The target is limonene-1,2-epoxide hydrolase, a bacterial enzyme. Its binding site is largely helical, with nonpolar side chains lying beside lysines and arginines, and with neighbouring strands and loops completing the surface. The binder is a 63-residue miniprotein that approaches it with two helices and the loop between them.

Target sequence: MSEHPNHQLLEKLYQSFQNGDAAGMRACYHPEATFEDPAFGKLKGDEVGQMWTMLLERSAGQLDITYSQIQADDHTGSAYWEAKYLFSKTKRPVHNKINSRFRFQDGLIIDQKDTFSMWRWSSMALGATGKLLGFTAFLKRKVQRQSRTLLWKYMGR

Starting binder: GREERERRLRRIERLFEDFVSFMEFVAEDEDADEEELEEEREIAIFFIRLLRRLVREELRRAQ

Here is the predicted structure of the unmutated complex.
Amino acid sequence: MSEHPNHQLLEKLYQSFQNGDAAGMRACYHPEATFEDPAFGKLKGDEVGQMWTMLLERSAGQLDITYSQIQADDHTGSAYWEAKYLFSKTKRPVHNKINSRFRFQDGLIIDQKDTFSMWRWSSMALGATGKLLGFTAFLKRKVQRQSRTLLWKYMGR
Amino acid sequence: GREERERRLRRIERLFEDFVSFMEFVAEDEDADEEELEEEREIAIFFIRLLRRLVREELRRAQ
Repeated sequence: MSEHPNHQLLEKLYQSFQNGDAAGMRACYHPEATFEDPAFGKLKGDEVGQMWTMLLERSAGQLDITYSQIQADDHTGSAYWEAKYLFSKTKRPVHNKINSRFRFQDGLIIDQKDTFSMWRWSSMALGATGKLLGFTAFLKRKVQRQSRTLLWKYMGR
Repeated sequence: GREERERRLRRIERLFEDFVSFMEFVAEDEDADEEELEEEREIAIFFIRLLRRLVREELRRAQ
């Protein structure tokens, strides 16, 4: 009859993302939540919600999100999603494909790990240079440092 | 022919633009340490040499 509450939570997360509803996204996270992906590295607490808010604001409505394959039980969950956008620094189109894994606590997301190919992303976002360097620790460090610096500035830190 | 040469020249131009964009991207990292700056220099020299080689090949073909 009804979906598991944590399944409904993940539906809310991605529907909020699709609709540009940053407050809806932030409401899905436990205050002590942690998050990790290749672009930002590890984030915690308020950084997680602020990151999504920043990304939605910077996209100016030019972000196309689709999602599928939501699975969830009392403790863990997963989903597949895609993002289409223009990378602002190079104006190159990106079609990123992401797998998310979740842990839940108190009906909220307490941990999220997103995985995607940094090589594939950099090939789309940076072109030939991204194809040659996209598997390197050097490029990953540069992407993460810039992403984290942008977030710190957004948060006023 | 002309069409093939134009395609190769456009590819060279795209590689150059990708390299410029990449260097602008890495240059925004104000916190790069000396080791990272050396890595950036080595990468830049590599791409400059690659572009130089491609341009020299086009000049040779034009003779």

All structures and outcomes described here are computational predictions, not measurements. Each candidate is compared with the parent sequence, the best design up to that point.

Once F22L is made, binding is expected to increase. On the binder's first helix, Phe22 lies against the target's Leu126, Thr129, Leu133, Phe138 and Leu139, whereas leucine keeps only Thr129 and Leu133. The shrinking footprint does not explain the gain, though a smaller nonpolar group may let the helix settle more comfortably. This candidate becomes the parent sequence.

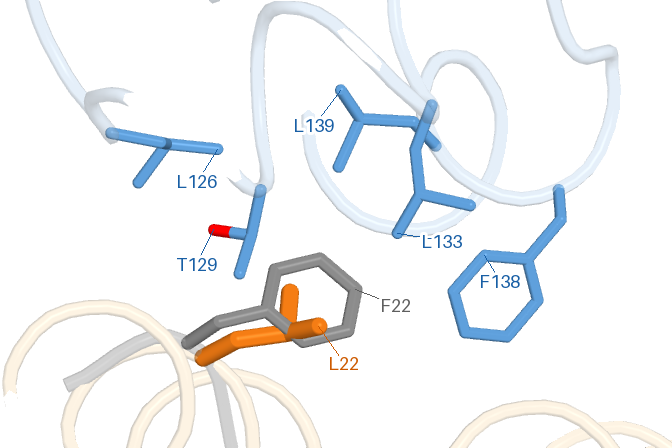
F22L beside target Leu126, Thr129, Leu133, Phe138 and Leu139, with the old side chain gray, the new one orange and target residues blue. Only one of the repeated predictions is pictured each time, with dashes for its possible hydrogen bonds; the description keeps to bonds found in a majority of the models.

The predicted effect of L15F+F25M+I43V is to strengthen binding greatly. On the first helix, Phe15 rests on target Ala128, which leucine only grazed, and Met25 keeps target Lys142 and Gln146 while releasing Lys89 and Val143. On the second, Val43 retains target Phe138 but leaves Leu133. Binder Asp18 also gains a backbone hydrogen bond to target Thr129. No single replacement can take the credit, and all three are carried forward.

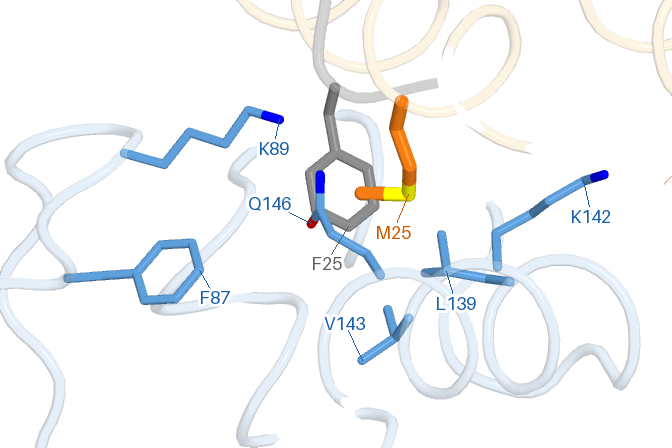
F25M among target Phe87, Lys89, Leu139, Lys142, Val143 and Gln146.

If we introduce R14E+D31A, the prediction is for roughly steady binding. Arg14, on the binder's first helix, sits near the like charge of target Arg92, but glutamate forms no lasting contact in its place. Loop position 31 only brushes target Arg145 as either aspartate or alanine. Both positions appear peripheral, and the parent sequence stands.

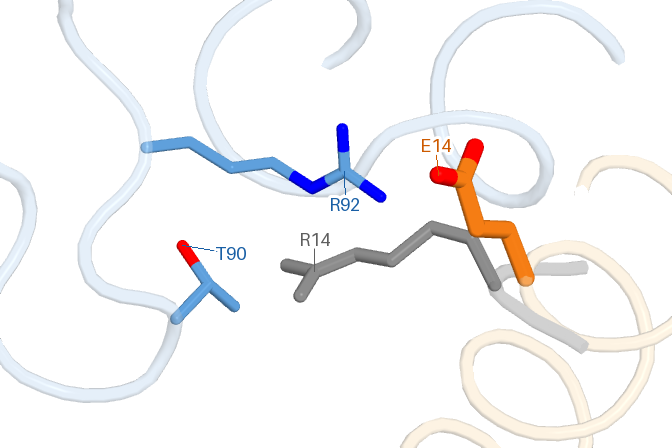
R14E near target Thr90 and Arg92.

Predicted affinity for D18A falls sharply. The binder's Asp18 forms a salt bridge with target Arg92, lies against Gly127 and Ala128, and hydrogen-bonds to the backbone of Ala128. Alanine has no carboxylate for either polar interaction, and the candidate cannot be placed reliably on the target. The aspartate probably anchors the first helix, and it is retained.

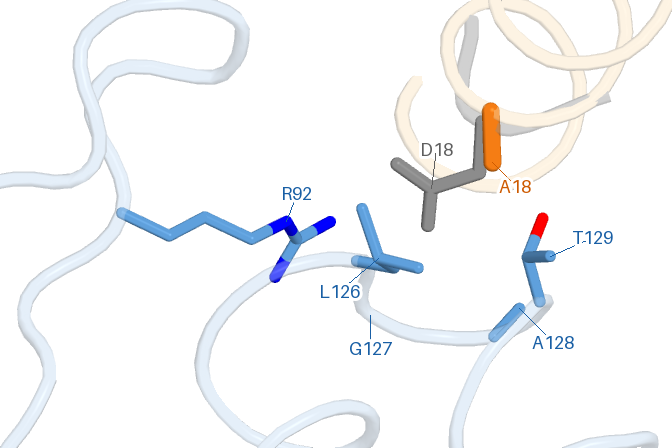
D18A, laid onto the earlier design's pose, with target Arg92, Gly127, Ala128 and Thr129.

For M25W, the modelled consequence is a loss in complex formation. Tryptophan reaches target Phe87, Lys89, Leu126, Val143 and Gln146, a broader surface than methionine covers. Meanwhile binder Asp18 loses its contact with Gly127 and its backbone bond to Thr129, and binder Asp29 no longer rests against Lys142. The bulky ring may displace its neighbours, so Met25 stays.

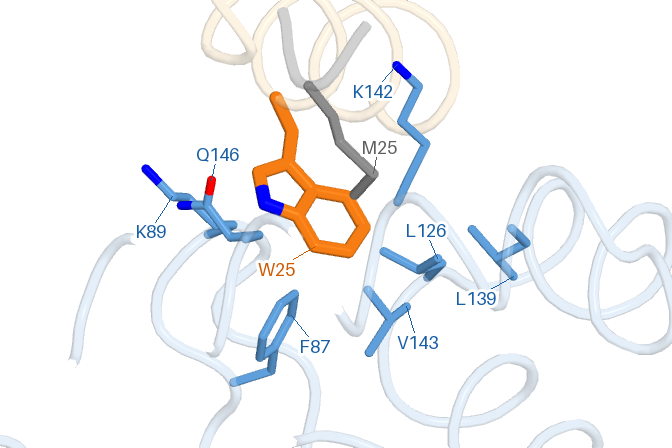
M25W among target Phe87, Lys89, Leu126, Lys142, Val143 and Gln146.

If the binder takes on R14A, its predicted engagement with the target is essentially preserved. Alanine removes the positive charge near target Arg92 and makes no stable contact. As with glutamate, relieving the apparent repulsion brings no clear benefit, perhaps because a flexible arginine can turn toward solvent. The parent sequence is unchanged.

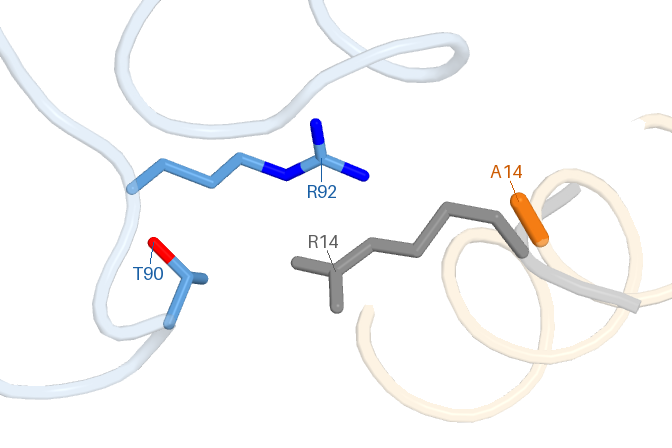
R14A near target Thr90 and Arg92.

With F47T, binding is expected to decrease steeply. Phe47, on the binder's second helix, covers target Thr129, Leu132 and Leu133, while the small, polar threonine scarcely reaches Leu132. Binder Phe46 and Leu50 pick up Leu132 and Val43 picks up Leu133, but Asp18 loses its backbone bond to Thr129. The neighbours apparently cannot substitute for a large nonpolar ring, and Phe47 is kept.

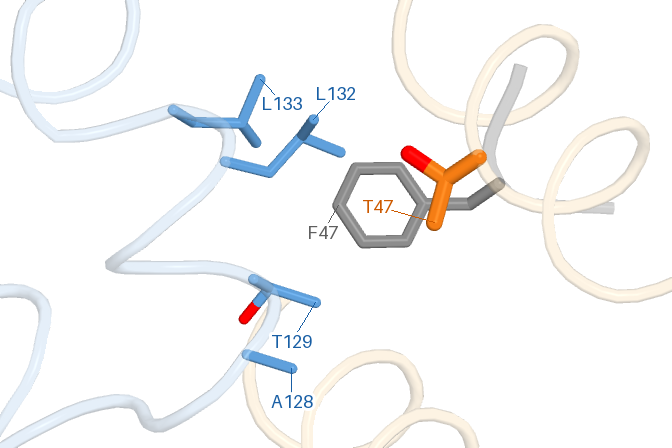
F47T facing target Ala128, Thr129, Leu132 and Leu133.

What D29V+V43A is predicted to do is weaken binding severely, leaving no dependable arrangement of the complex. In the parent sequence, loop residue Asp29 pairs with target Lys142 and Arg145, and Val43 touches target Phe138. Valine cannot form salt bridges and alanine offers less nonpolar surface. Either loss could be responsible, and neither replacement is adopted.

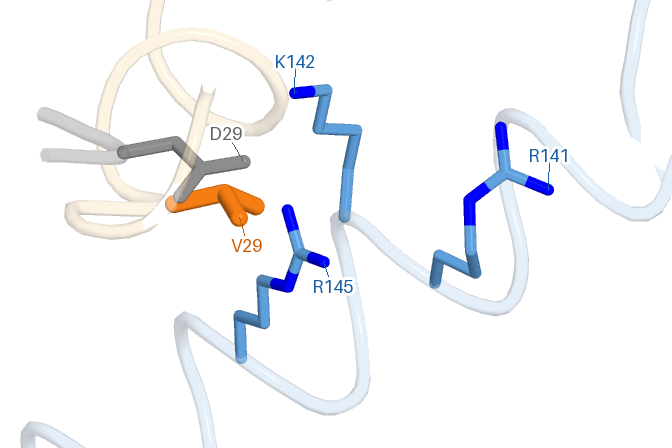
D29V, laid onto the earlier design's pose, with target Arg141, Lys142 and Arg145.

Introducing E36D gives about the same computed binding. On the binder's second helix, aspartate preserves the salt bridges that glutamate makes with target Arg141 and Arg145. These long, mobile partners can presumably accommodate an acid one methylene shorter. With no clear gain, Glu36 remains.

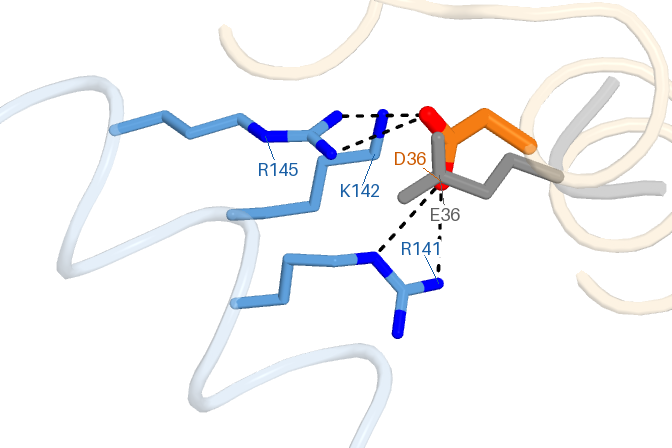
E36D near target Arg141, Lys142 and Arg145.

Predicted affinity for R14Q+E36Q+F47H drops heavily, and the binder's position becomes uncertain. Gln36 lacks the charge that pairs with target Arg141 and Arg145, and His47 offers a smaller, more polar ring to target Leu132 and Leu133. Since position 14 tolerates other replacements, these two are the likelier causes, though their shares are unknown. The candidate is set aside.

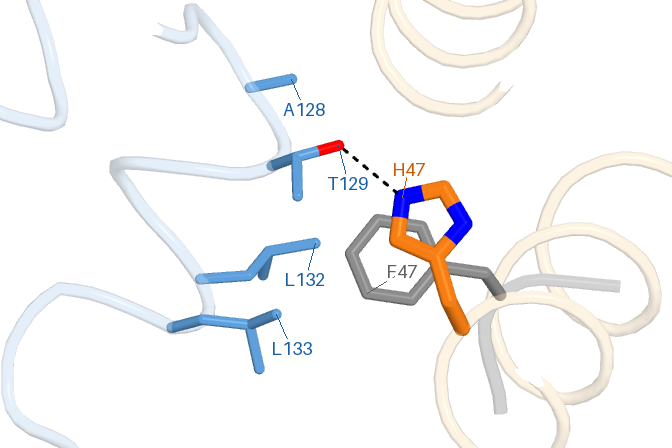
F47H facing target Ala128, Thr129, Leu132 and Leu133.

E39R makes little difference to modelled complex formation. Glu39, on the binder's second helix, leans on target Phe138 and forms a salt bridge with Arg141. Arginine gives up the bridge but still meets the ring, plausibly through its aliphatic stem. This ion pair therefore seems dispensable, although the parent sequence keeps it.

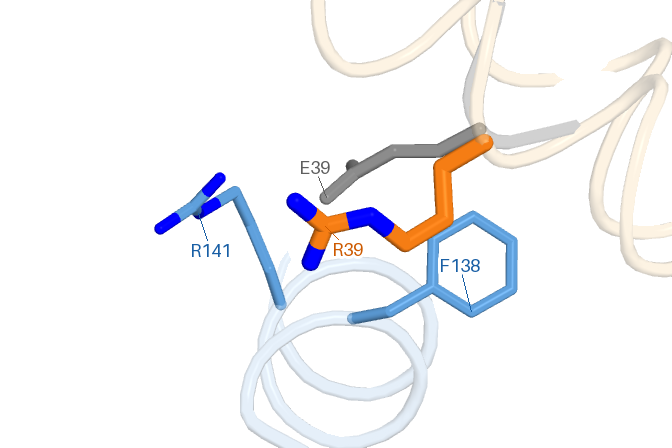
E39R beside target Phe138 and Arg141.

If the binder takes on R14E+E36W+E40L, its engagement is predicted to be badly impaired, with no trustworthy bound structure. Glu40, on the second helix, ordinarily touches target Phe138 and pairs with Lys142, while Glu36 pairs with Arg141 and Arg145. Glu14 was tolerated earlier, so the probable cause is placing nonpolar groups against this basic patch, at one position or both. Nothing is carried forward.

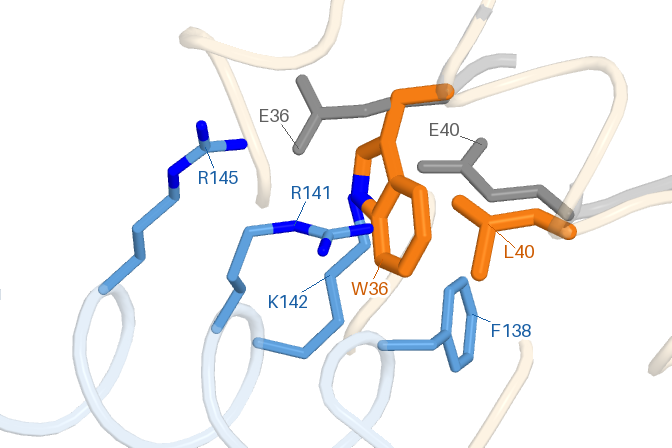
E36W+E40L, laid onto the earlier design's pose, with target Phe138, Arg141, Lys142 and Arg145.

Once R14L+D18F is introduced, expected binding decreases greatly, and the complex cannot be modelled with confidence. Phenylalanine can neither pair with target Arg92 nor accept a hydrogen bond from the Ala128 backbone. Leu14 is not tested alone, but the result with D18A points to the missing aspartate. The parent sequence stands.

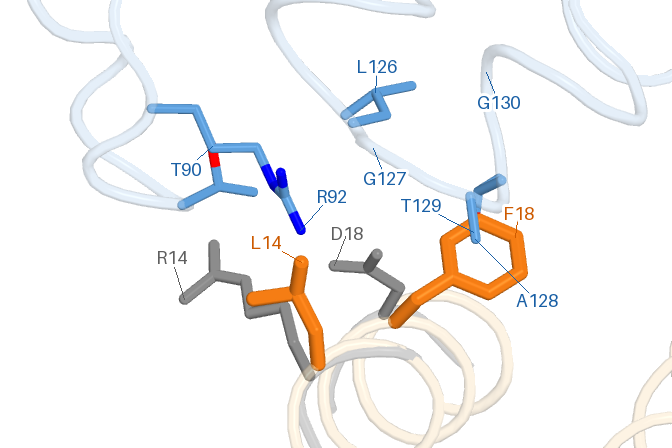
R14L+D18F, laid onto the earlier design's pose, near target Thr90, Arg92, Gly127, Ala128 and Thr129.

The predicted effect of S21F+L37R is to strengthen binding. Neither original side chain holds a steady contact with the target. Phe21 now extends from the first helix onto target Lys89, Thr90 and Leu126, while Arg37 on the second comes near the like charge of target Lys142. Binder Val43 also regains Leu133. The newly covered surface is the more plausible source of the gain, though Phe21 is not tested separately. Both replacements enter the parent sequence.

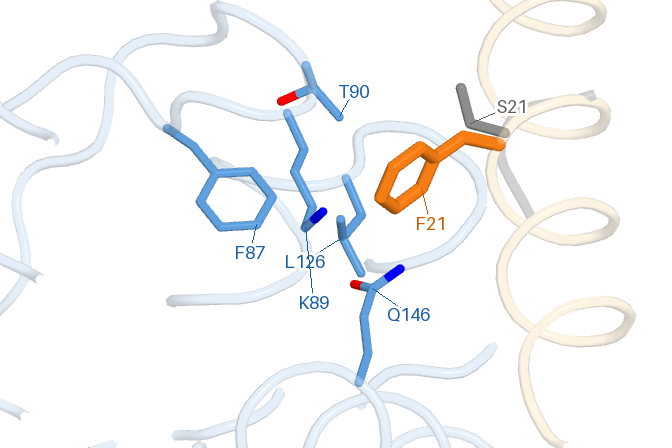
S21F among target Phe87, Lys89, Thr90, Leu126 and Gln146.

If we introduce M25W into this new parent sequence, the prediction is looser binding. Methionine here touches target Lys142, Val143 and Gln146; tryptophan exchanges Lys142 for Leu126 and adds a backbone hydrogen bond to Gln146. However, binder Asp18 loses its packing with Ala128 and its backbone bond to Thr129, and binder Leu22 leaves Leu133. Again the large ring seems to unsettle the first helix, and Met25 is retained.

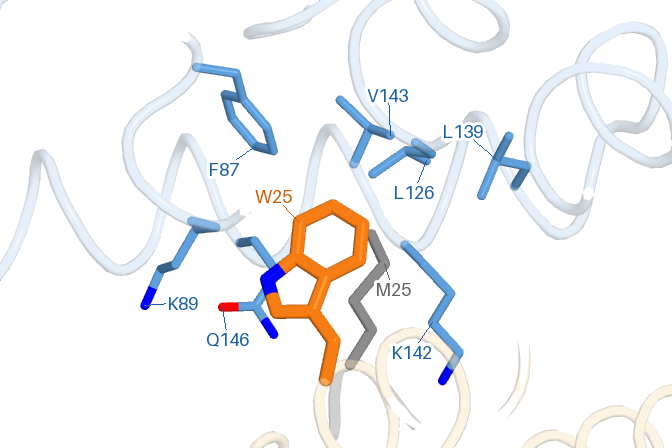
M25W beside target Lys89, Leu126, Lys142, Val143 and Gln146.

Predicted affinity for D18A+M25W+E36D goes far down. Ala18 stays against target Ala128 and Thr129 but lacks the Arg92 salt bridge and the hydrogen bond to the Ala128 backbone. Trp25 spreads across the target from Lys89 to Gln146, and Asp36 pairs with Arg145 but no longer Arg141. D18A and M25W are each unfavourable alone, so both probably contribute, and the candidate is not kept.

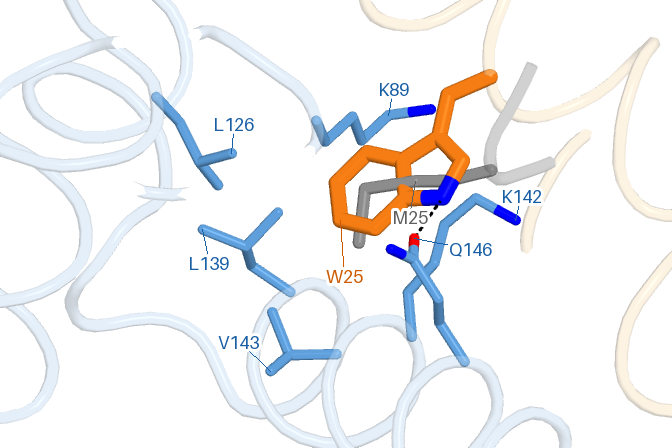
M25W among target Lys89, Leu126, Leu139, Lys142, Val143 and Gln146.

For D18H, the computed consequence is a large loss in complex formation, with no reliable placement of the binder. Histidine can form hydrogen bonds, but it is bulkier than aspartate and offers target Arg92 no negative charge. Polarity alone appears insufficient here, and Asp18 stays.

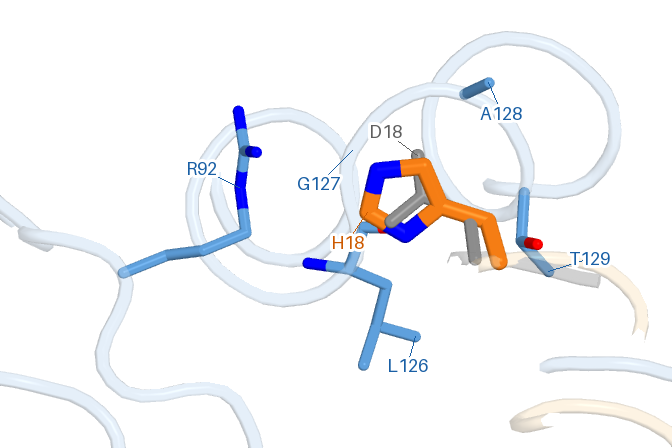
D18H near target Arg92, Leu126, Gly127, Ala128 and Thr129.

The best design overall is the S21F+L37R candidate, which differs from the start by L15F+S21F+F22L+F25M+L37R+I43V. Its interface is modelled with confidence, and its predicted binding is far stronger than that of the starting binder.

Final binder: GREERERRLRRIERFFEDFVFLMEMVAEDEDADEEEREEEREVAIFFIRLLRRLVREELRRAQ

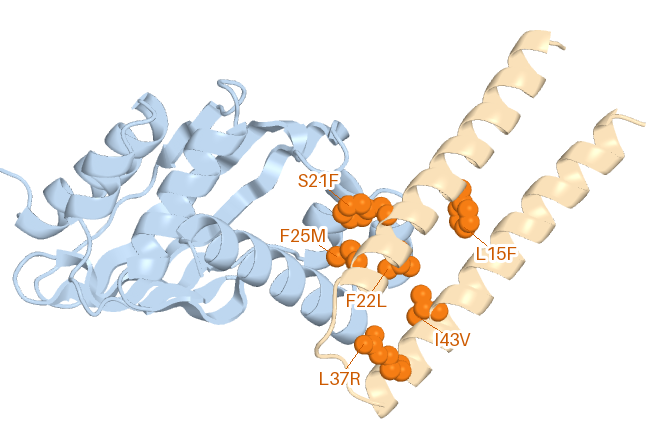
The final complex, with the target pale blue, the binder pale orange and the side chains that differ from the start as orange spheres.

For this target, the predictions favor a nonpolar binder face held in place by acids. The clearest preferences are aspartate at binder position 18, facing target Arg92 and the Ala128 backbone, and a large nonpolar residue such as phenylalanine at 47, over target Thr129, Leu132 and Leu133. Leucine is favored over phenylalanine at 22, and methionine over tryptophan at 25. Phe15, Phe21 and Val43 complete the binder's nonpolar face, although each is supported only in combination with other replacements.

The predictions also favor keeping acids at binder positions 29, 36 and 40, opposite the target's Arg141, Lys142 and Arg145. That evidence comes from combined replacements, and either acid serves at 36. Binder positions 14, 31 and 39 appear tolerant. The changes to avoid are removing the carboxylate at 18, making 47 small or polar, stripping negative charge from around the basic patch, and enlarging 25 to tryptophan, whose extra contacts come with weaker predicted binding.